# Side-chain swaps in a nanobody against a G-D-S-L family lipolytic protein

Target, a G-D-S-L family lipolytic protein from Actinomycetes (possibly one domain of it): MGAPHLGGEKHPGGRCSSRSAPRWSPTHASHASQPYQRRRDCSSIAHDYAENMPAVARRQSDLRVCFFGDSFTVGVGDPSGVGWVGRVAAAARAHGHDLTAYNLGVRRDTSLDLSSRWLGEARGRLKDGDLFAVVFAFGINDVDVQLGLRRVPRDRSLSLLADMLAGARAVRWPALVIGPPSVLDRETSERAADLAAGMEQVCTSRGVPFVDVTAKLGADPIWRQEVAAGDAFHPSTRGYAQLATLIAPPILQWLTELLRGRRNVMCPGD

Starting nanobody (VHH): DVQLVESGGGLVQPGGSLRLSCAASESILTTDNMAWYRQGPGEQRELVAVIDPGDEIGYADSVKGRFTISRDNAKNMVYLLMSNLRPEDTAVYYCNRYNEYPWGQGTQVTVSS

Predicted starting complex, target first:
């Protein structure tokens, strides 16, 4: 029952009747995101010292998340250098999560760029922790048009997303997807919204959470003002704060549910 | 991952023609846009031509009417036929999946009298 990972305490949990919790870590060590559990009666007081122990004796799961994306994930345009990833990480820590957030944004990246690098970069980072997950945030560069053609055809963007989600599933890393933002150019933002709708369908059909930000940013006066005052693409400090307000609640809920699934597996219905 | 190898460059006189070739290591022409870029001495890389899987084509204004992009899906090849070449077309030419990464070695085209 004590959940510390320190040796000497054996807590081979009872069994879990649920099979929804991911069991295997793609870091190849094991069911890596959830080292399982140790209690036969989670509602009983007889063996439930973990919930009554001093805070020092209870250990939070070491959660590590790779945030893959483009210049918006990097936080280009935010003078603070925090961007939305840093703000989301701060919110997660304030919510009590032991989160390591790896910001893996690359300027101008498309779905094609992400698909080629994400797994190798994640393997180098998603290790030596209790739970691993990935976030994919892309699309605005995919729909950029030069010489009359998109950088990535719509169906290709969607198939690359499906491939990345299948890859994350194969290594047993839960995934969350964030759609593209809105920018100054109306036609580009309309193509982004159309792509976001397709990305949502790909995610929903696979049970993957999707965060749609395109329309809300397009209607947000702070976002619009900062994008227009800048380079027509990137906001500044307040715009990234607005983006973070859209992203943080669903990410915090998602992280809480991942951690709850781990606890449920470790505390099978005794 | 996918390798793209450019060839067919060389030295040519103004008004001449060359055909550049791009060999892809995998069958990607039915799913991906393909593009030619060029980079002259001391210049930034410039998008020259692009073709999508549905055969829609775009050209930079500087080469429109003189250059033709095409592909052969069976051979996994992309081509750039360059006609009426000018000294300002002198550059290293690169084939790419209409993306900024990765880049191959390119092929040098030199137009001089």
């Amino acid at each position: 029952m004590g959940a510390p990972h320190l040796g000497g305490e054996k807590h081979p949990g009872g069994r879990c009747s649920s099979r929804s919790a991911p069991r295997w870590s793609p870091t190849h060590a094991s069911h890596a995101s959830q080292p399982y559990q140790r209690r036969r009666d989670c509602s009983s007081i007889a063996h439930d010292y973990a919930e009554n122990m001093p805070a020092v004796a209870r250990r939070q799961s070491d959660l590590r998340v790779c945030f893959f994306g483009d210049s918006f994930t990097v936080g280009v345009g935010d003078p603070s250098g925090v961007g939305w990833v840093g703000r989301v990480a701060a919110a997660a820590r304030a919510h009590g999560h032991d989160l390591t957030a790896y910001n893996l944004g690359v300027r101008r990246d498309t779905s094609l760029d992400l698909s080629s690098r994400w797994l190798g970069e994640a393997r180098g980072r998603l290790k030596d922790g209790d739970l691993f997950a990935v976030v994919f945030a892309f699309g605005i560069n995919d729909v950029d048009v030069q010489l009359g053609l998109r950088r990535v055809p719509r169906d290709r963007s969607l198939s690359l997303l499906a491939d990345m989600l299948a890859g994350a599933r194969a290594v047993r890393w839960p995934a969350l997807v964030i759609g593209p933002p809105s920018v100054l150019d109306r036609e580009t933002s309309e193509r982004a919204a159309d792509l976001a709708a397709g990305m949502e369908q790909v995610c929903t059909s696979r049970g993957v959470p999707f965060v749609d930000v395109t329309a809300k940013l397009g209607a947000d006066p702070i976002w619009r003002q900062e994008v227009a005052a800048g380079d027509a693409f990137h906001p500044s400090t307040r715009g990234y704060a607005q983006l973070a307000t859209l992203i943080a609640p669903p990410i915090l809920q998602w992280l809480t549910e991942l951690l709850r699934g781990r606890r449920n597996v470790m505390c099978p219905g005794d | 991952d996918v390798q793209l190898v450019e060839s067919g460059g060389g030295l040519v006189q103004p008004g001449g023609s060359l055909r550049l070739s791009c060999a892809a290591s995998e069958s990607i022409l039915t799913t991906d846009n393909m593009a030619w870029y060029r980079q002259g001495p001391g210049e930034q890389r410039e998008l020259v031509a692009v073709i999508d899987p549905g055969d829609e084509i775009g050209y930079a204004d500087s080469v429109k009417g003189r250059f033709t992009i095409s592909r052969d899906n069976a051979k996994n090849m992309v081509y750039l036929l360059m006609s009426n070449l000018r000294p300002e077309d002198t550059a290293v030419y690169y084939c790419n999946r209409y993306n900024e990464y990765p880049w191959g070695q390119g092929t040098q085209v030199t137009v001089s009298s």

The site on the target has two parts. A loop from Q146 to P153 presents the hydrophobic L147, L149 and P153 alongside R150 and R151, with R156 in the helix that follows. A second loop, V106 to D109, includes R107 and R108 and leads into a helix carrying L112, D113, S116 and R117.

Every structure and every effect on binding here comes from computational prediction, not from measurement. Residues are numbered sequentially along each chain, without an antibody numbering scheme. Each mutant is compared with the parent sequence, meaning the best design so far.

## V50I

The nanobody's V50, in CDR2, rests against the target's L147 and L149. With isoleucine here, predicted affinity is much lower.

I50 touches the same leucines, and the nanobody's Y98 shifts its hydrogen bond from the backbone of target Q146 to the side chain. These small changes do not explain so large a loss, although the extra methylene may crowd a snug fit. The parent sequence keeps V50.

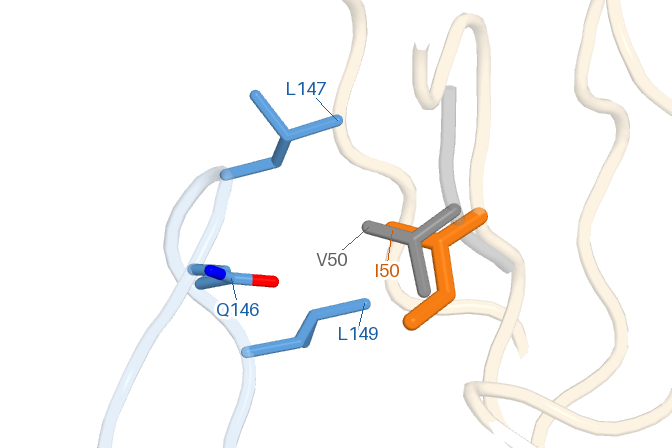
V50I near target Q146, L147 and L149, with the old side chain in gray, the new one in orange and the target's residues in blue. The close-ups each come from a single predicted structure, whose polar contacts are dashed; the text counts only contacts that most of the models share.

## N33G

In CDR1, N33 hydrogen-bonds to the backbone of target R150 and lies against P153. Swapping it for glycine is predicted to be very harmful.

The mutant cannot be placed on the target with confidence, so it has no reliable contacts to compare. Glycine removes the side-chain amide and loosens the backbone, and either could cost CDR1 its hold on the target loop. N33 stays.

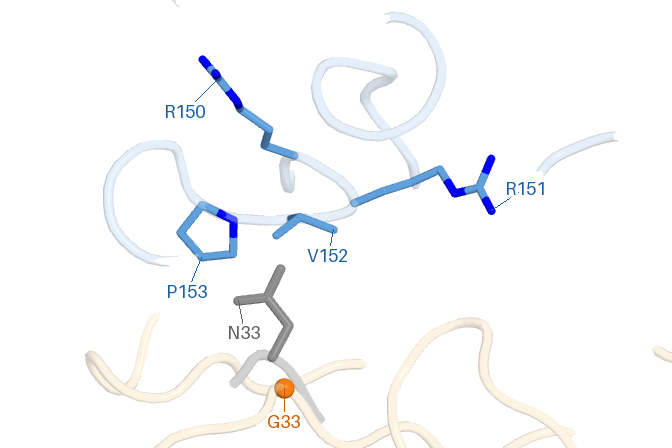
N33G, shown with target R150, R151, V152 and P153.

## E100N

E100, in CDR3, forms a salt bridge with target R108. When it becomes asparagine, the modelled interaction gets stronger.

N100 gives up the salt bridge, contacts target L112 and hydrogen-bonds to D113. A neutral amide probably suits this spot because it can donate a hydrogen bond to an acidic neighbor that glutamate would repel. E100N enters the parent sequence.

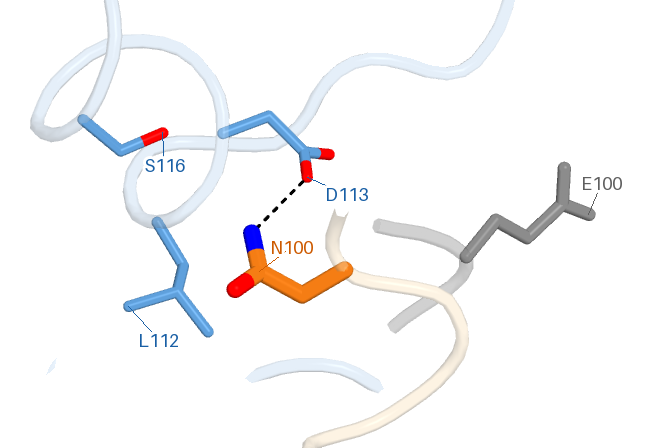
E100N beside target L112, D113 and S116, with the old binder laid onto the new pose.

## E56K and Y98M

E56, in CDR2, only grazes target L149. Y98, in CDR3, hydrogen-bonds to the backbone of target Q146 and L149 and leans on Q146, R150 and R151. With lysine at 56 and methionine at 98, predicted affinity is higher.

K56 lies along L149 and hydrogen-bonds to the backbone of G148. M98 lacks the tyrosine's hydrogen bonds, but settles against L149 and R151 and bonds to R151 through its own backbone. Elsewhere, the nanobody's N33 reaches L149, N99 makes a backbone hydrogen bond to R151 and N100 bonds to T110, while T31 leaves R156.

Lysine's hydrocarbon stem may suit the leucine, and flexible methionine may let CDR3 sit closer, but neither swap can be credited alone. Both are carried forward.

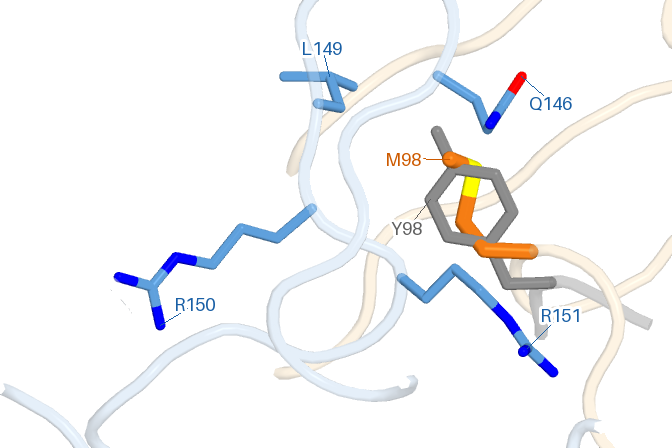
Y98M among target Q146, L149, R150 and R151.

## D32N

The CDR1 residue D32 makes a salt bridge with target R156. Asparagine keeps its shape and removes its charge, and the modelled interaction gets much weaker.

N32 only brushes L112 and R156. The charge itself therefore seems to matter, perhaps also because it offsets the repulsion between R156 and the nanobody's nearby R97. The parent sequence is unchanged.

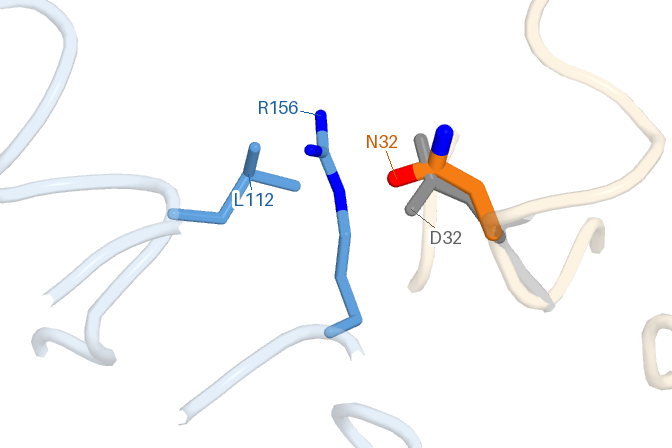
D32N next to target L112 and R156.

## D32N and N100R

This mutant again replaces D32, the partner of target R156. It also puts arginine in place of N100, which hydrogen-bonds to target T110 and touches T110, L112 and D113. Predicted affinity is far lower than for the parent sequence.

N32 keeps only a faint contact with L112. R100 forms salt bridges with D109 and D113, but comes close to the like-charged R151. The nanobody's M98 and N99 gain contacts with Q146 and R108, respectively, while N33 loses L149 and P153, and K56 loses its bond to G148.

D32N alone already brings a large predicted loss, so the effect of arginine is unclear. Its salt bridges do not rescue the mutant, and neither swap is kept.

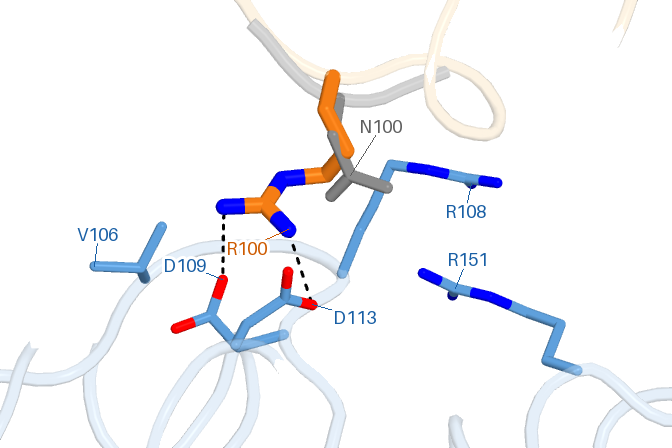
N100R with target V106, R108, D109, D113 and R151, the old binder laid onto the new pose.

## N99S

N99, in CDR3, sits against target R151 and hydrogen-bonds to it through its own backbone. The swap to serine is predicted to be helpful.

S99 makes only glancing contact with L112, D113 and R151, but other nanobody residues adjust. N33 gains a hydrogen bond to the backbone of R151, P53 meets P153, and N100 trades its bond to T110 for one to the backbone of R107. N33 and M98 both leave L149. The smaller side chain plausibly gives its neighbors room to settle. N99S joins the parent sequence.

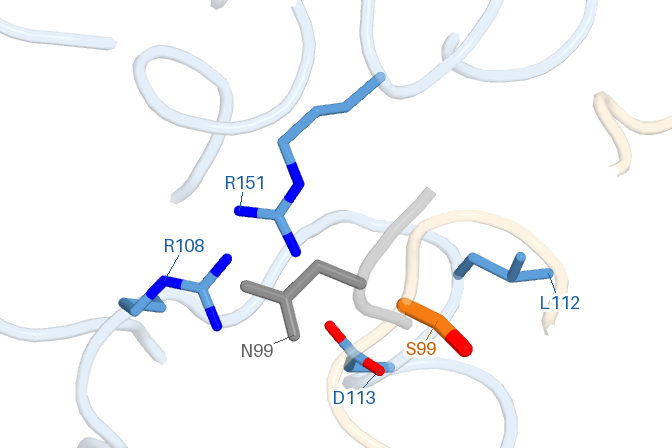
N99S, shown with target R108, L112, D113 and R151.

## K56Y

K56 hydrogen-bonds to the backbone of target G148 and lies along L149. Tyrosine in its place is predicted to be harmless, with no clear gain.

Y56 bonds to the backbone of L147 instead and covers G148 and L149. The nanobody's N33 regains L149, while P53 loses P153. Positive charge seems unnecessary here, since both residues offer a nonpolar surface and a hydrogen-bond donor. The parent sequence retains K56.

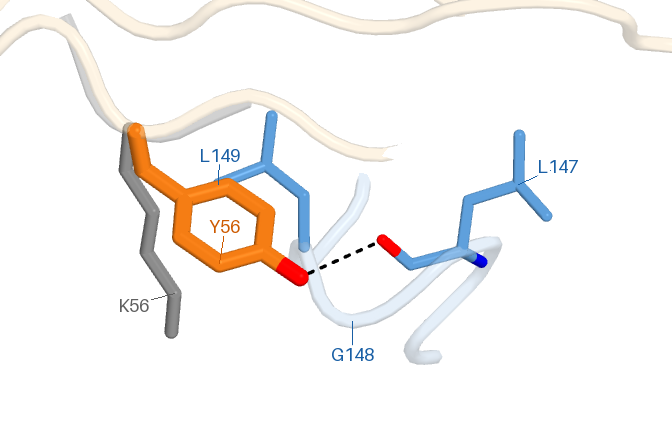
K56Y beside target L147, G148 and L149.

## I51Y and D52L

Within CDR2, I51 skims target L149 and D52 rests against it. With tyrosine at 51 and leucine at 52, the modelled interaction is much weaker.

Y51 has no lasting contact with the target, and L52 touches L149 as aspartate did. K56 loses its bond to G148, and the nanobody's Y101 loses its close contact with D113. Residue 51 usually points into a nanobody's core, so a ring could distort CDR2, but D52L may equally be responsible. Both swaps are dropped.

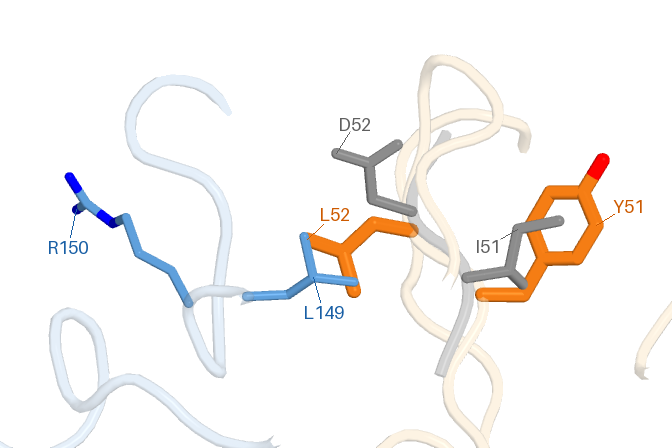
D52L and I51Y near target L149 and R150.

## V50L and Y59I

V50 contacts target L147 and L149, while Y59, also in CDR2, is just within reach of L147. Together, leucine at 50 and isoleucine at 59 are predicted to be harmful.

Both new residues keep the old contacts, and only the distant contact between the nanobody's Y101 and target D113 is lost, which explains little. As with V50I, a larger residue at 50 may fit poorly, though Y59I could contribute. The parent sequence stands.

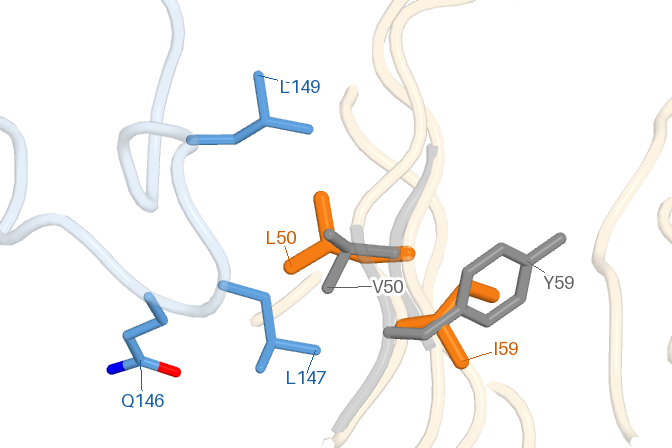
V50L and Y59I with target Q146, L147 and L149.

## G58L

G58, in CDR2, makes marginal contact with target L147. With leucine here, predicted affinity is about the same.

L58 reaches L149, but K56 loses its hydrogen bond to G148. The new hydrophobic contact and the lost bond may roughly cancel. G58 remains.

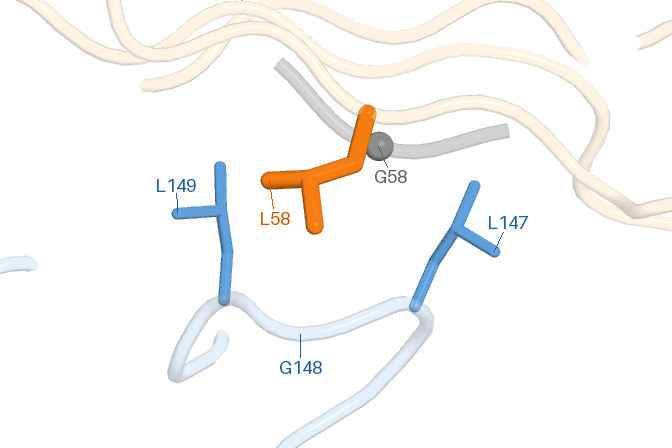
G58L next to target L147, G148 and L149.

## D32V

Here valine replaces D32, whose carboxylate pairs with target R156. The modelled interaction gets weaker.

V32 nestles against L112, and the nanobody's R97 is no longer close to R156. Hydrophobic contact and relief from repulsion may explain why the loss is milder than with asparagine, but they apparently cannot replace the salt bridge. The parent sequence keeps D32.

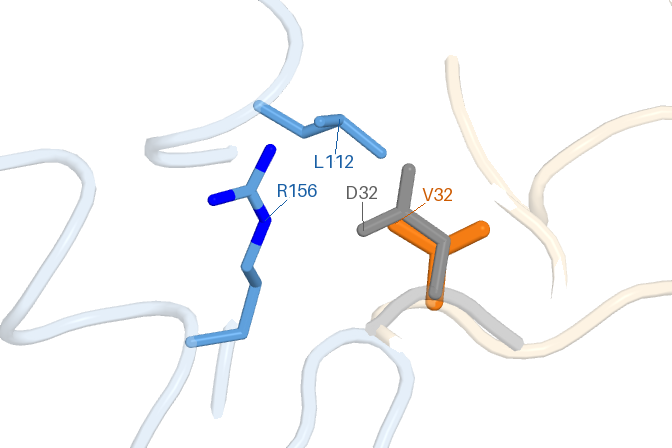
D32V, shown with target L112 and R156.

## Y101W

Y101, in CDR3, hydrogen-bonds to target D109, R117 and the backbone of D113, and lies against D113 and R117. The swap to tryptophan is predicted to be harmless, though no improvement.

W101 is left with a hydrogen bond from its own backbone to D113. The contacts do not explain why losing so much costs so little, but they suggest that the tyrosine's polar bonds are dispensable. Y101 stays.

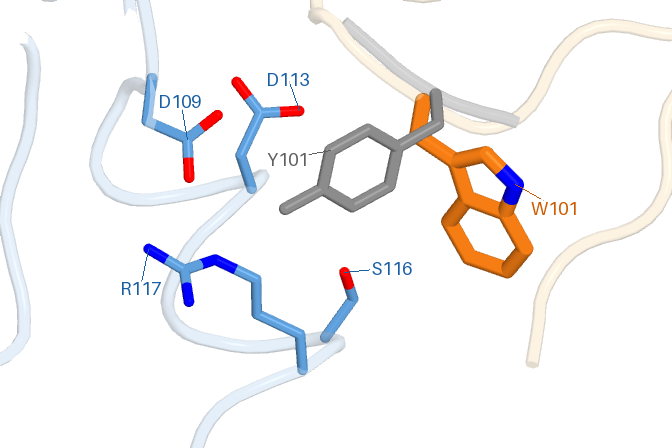
Y101W among target D109, D113, S116 and R117.

## D52Q and G58F

D52 rests against target L149, and G58 lightly touches L147. With glutamine at 52 and phenylalanine at 58, predicted affinity is much lower.

Q52 still meets L149, and F58 covers both leucines. However, the nanobody's V50 loses L147, and K56 loses both G148 and L149. The ring may displace its neighbors, or CDR2 may need D52, which is replaced in the much weaker I51Y and D52L model too. These possibilities cannot be separated, and neither swap is kept.

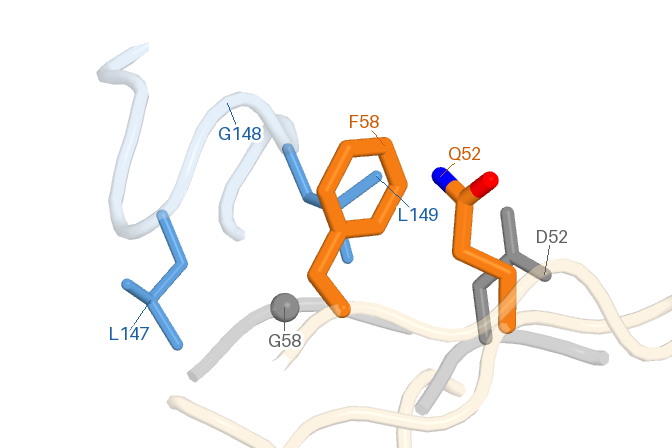
G58F and D52Q near target L147, G148 and L149.

## The final design

The best design carries E56K, Y98M, N99S and E100N. Its predicted affinity is far higher than that of the starting nanobody, and its interface is modelled with confidence.

Final sequence: DVQLVESGGGLVQPGGSLRLSCAASESILTTDNMAWYRQGPGEQRELVAVIDPGDKIGYADSVKGRFTISRDNAKNMVYLLMSNLRPEDTAVYYCNRMSNYPWGQGTQVTVSS

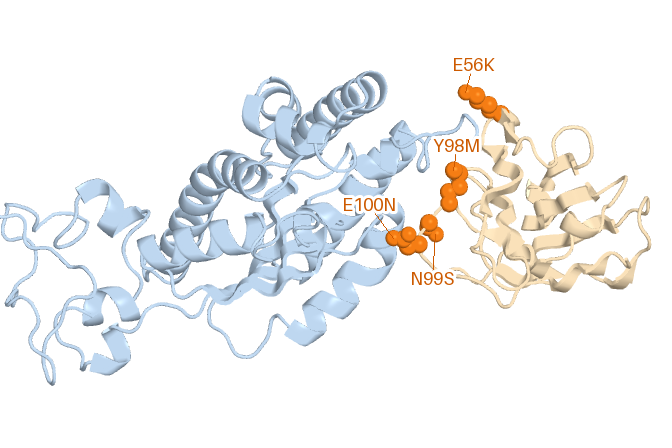
The whole final complex, with the target in pale blue, the binder in pale orange and the side chains that differ from the start as orange spheres.

## What this target wants from a binder

In CDR1, the predictions favor an acidic residue at 32 facing target R156, and an asparagine at 33 that bonds to the backbone of R150 and R151. Asparagine or valine at 32 and glycine at 33 all lower predicted affinity.

Target L147 and L149 are covered by the nanobody's framework L47 and by V50, D52 and K56. The predictions favor compact valine at 50, and accept lysine or tyrosine at 56, each able to touch L149 and bond to the loop's backbone. Added bulk in CDR2 is best avoided: leucine at 58 is tolerated, but every mutant with a larger residue at 50 or 52 has lower predicted affinity, although most carry a second swap.

In CDR3, the predictions favor a small serine at 99 and a neutral amide over glutamate at 100, where target R108, D109 and D113 mix opposite charges. Methionine at 98 sits against R151, though its benefit is seen only together with E56K, and position 101 takes tyrosine or tryptophan. Throughout, the predictions disfavor adding a contact at the expense of the D32 salt bridge or the existing fit of CDR2.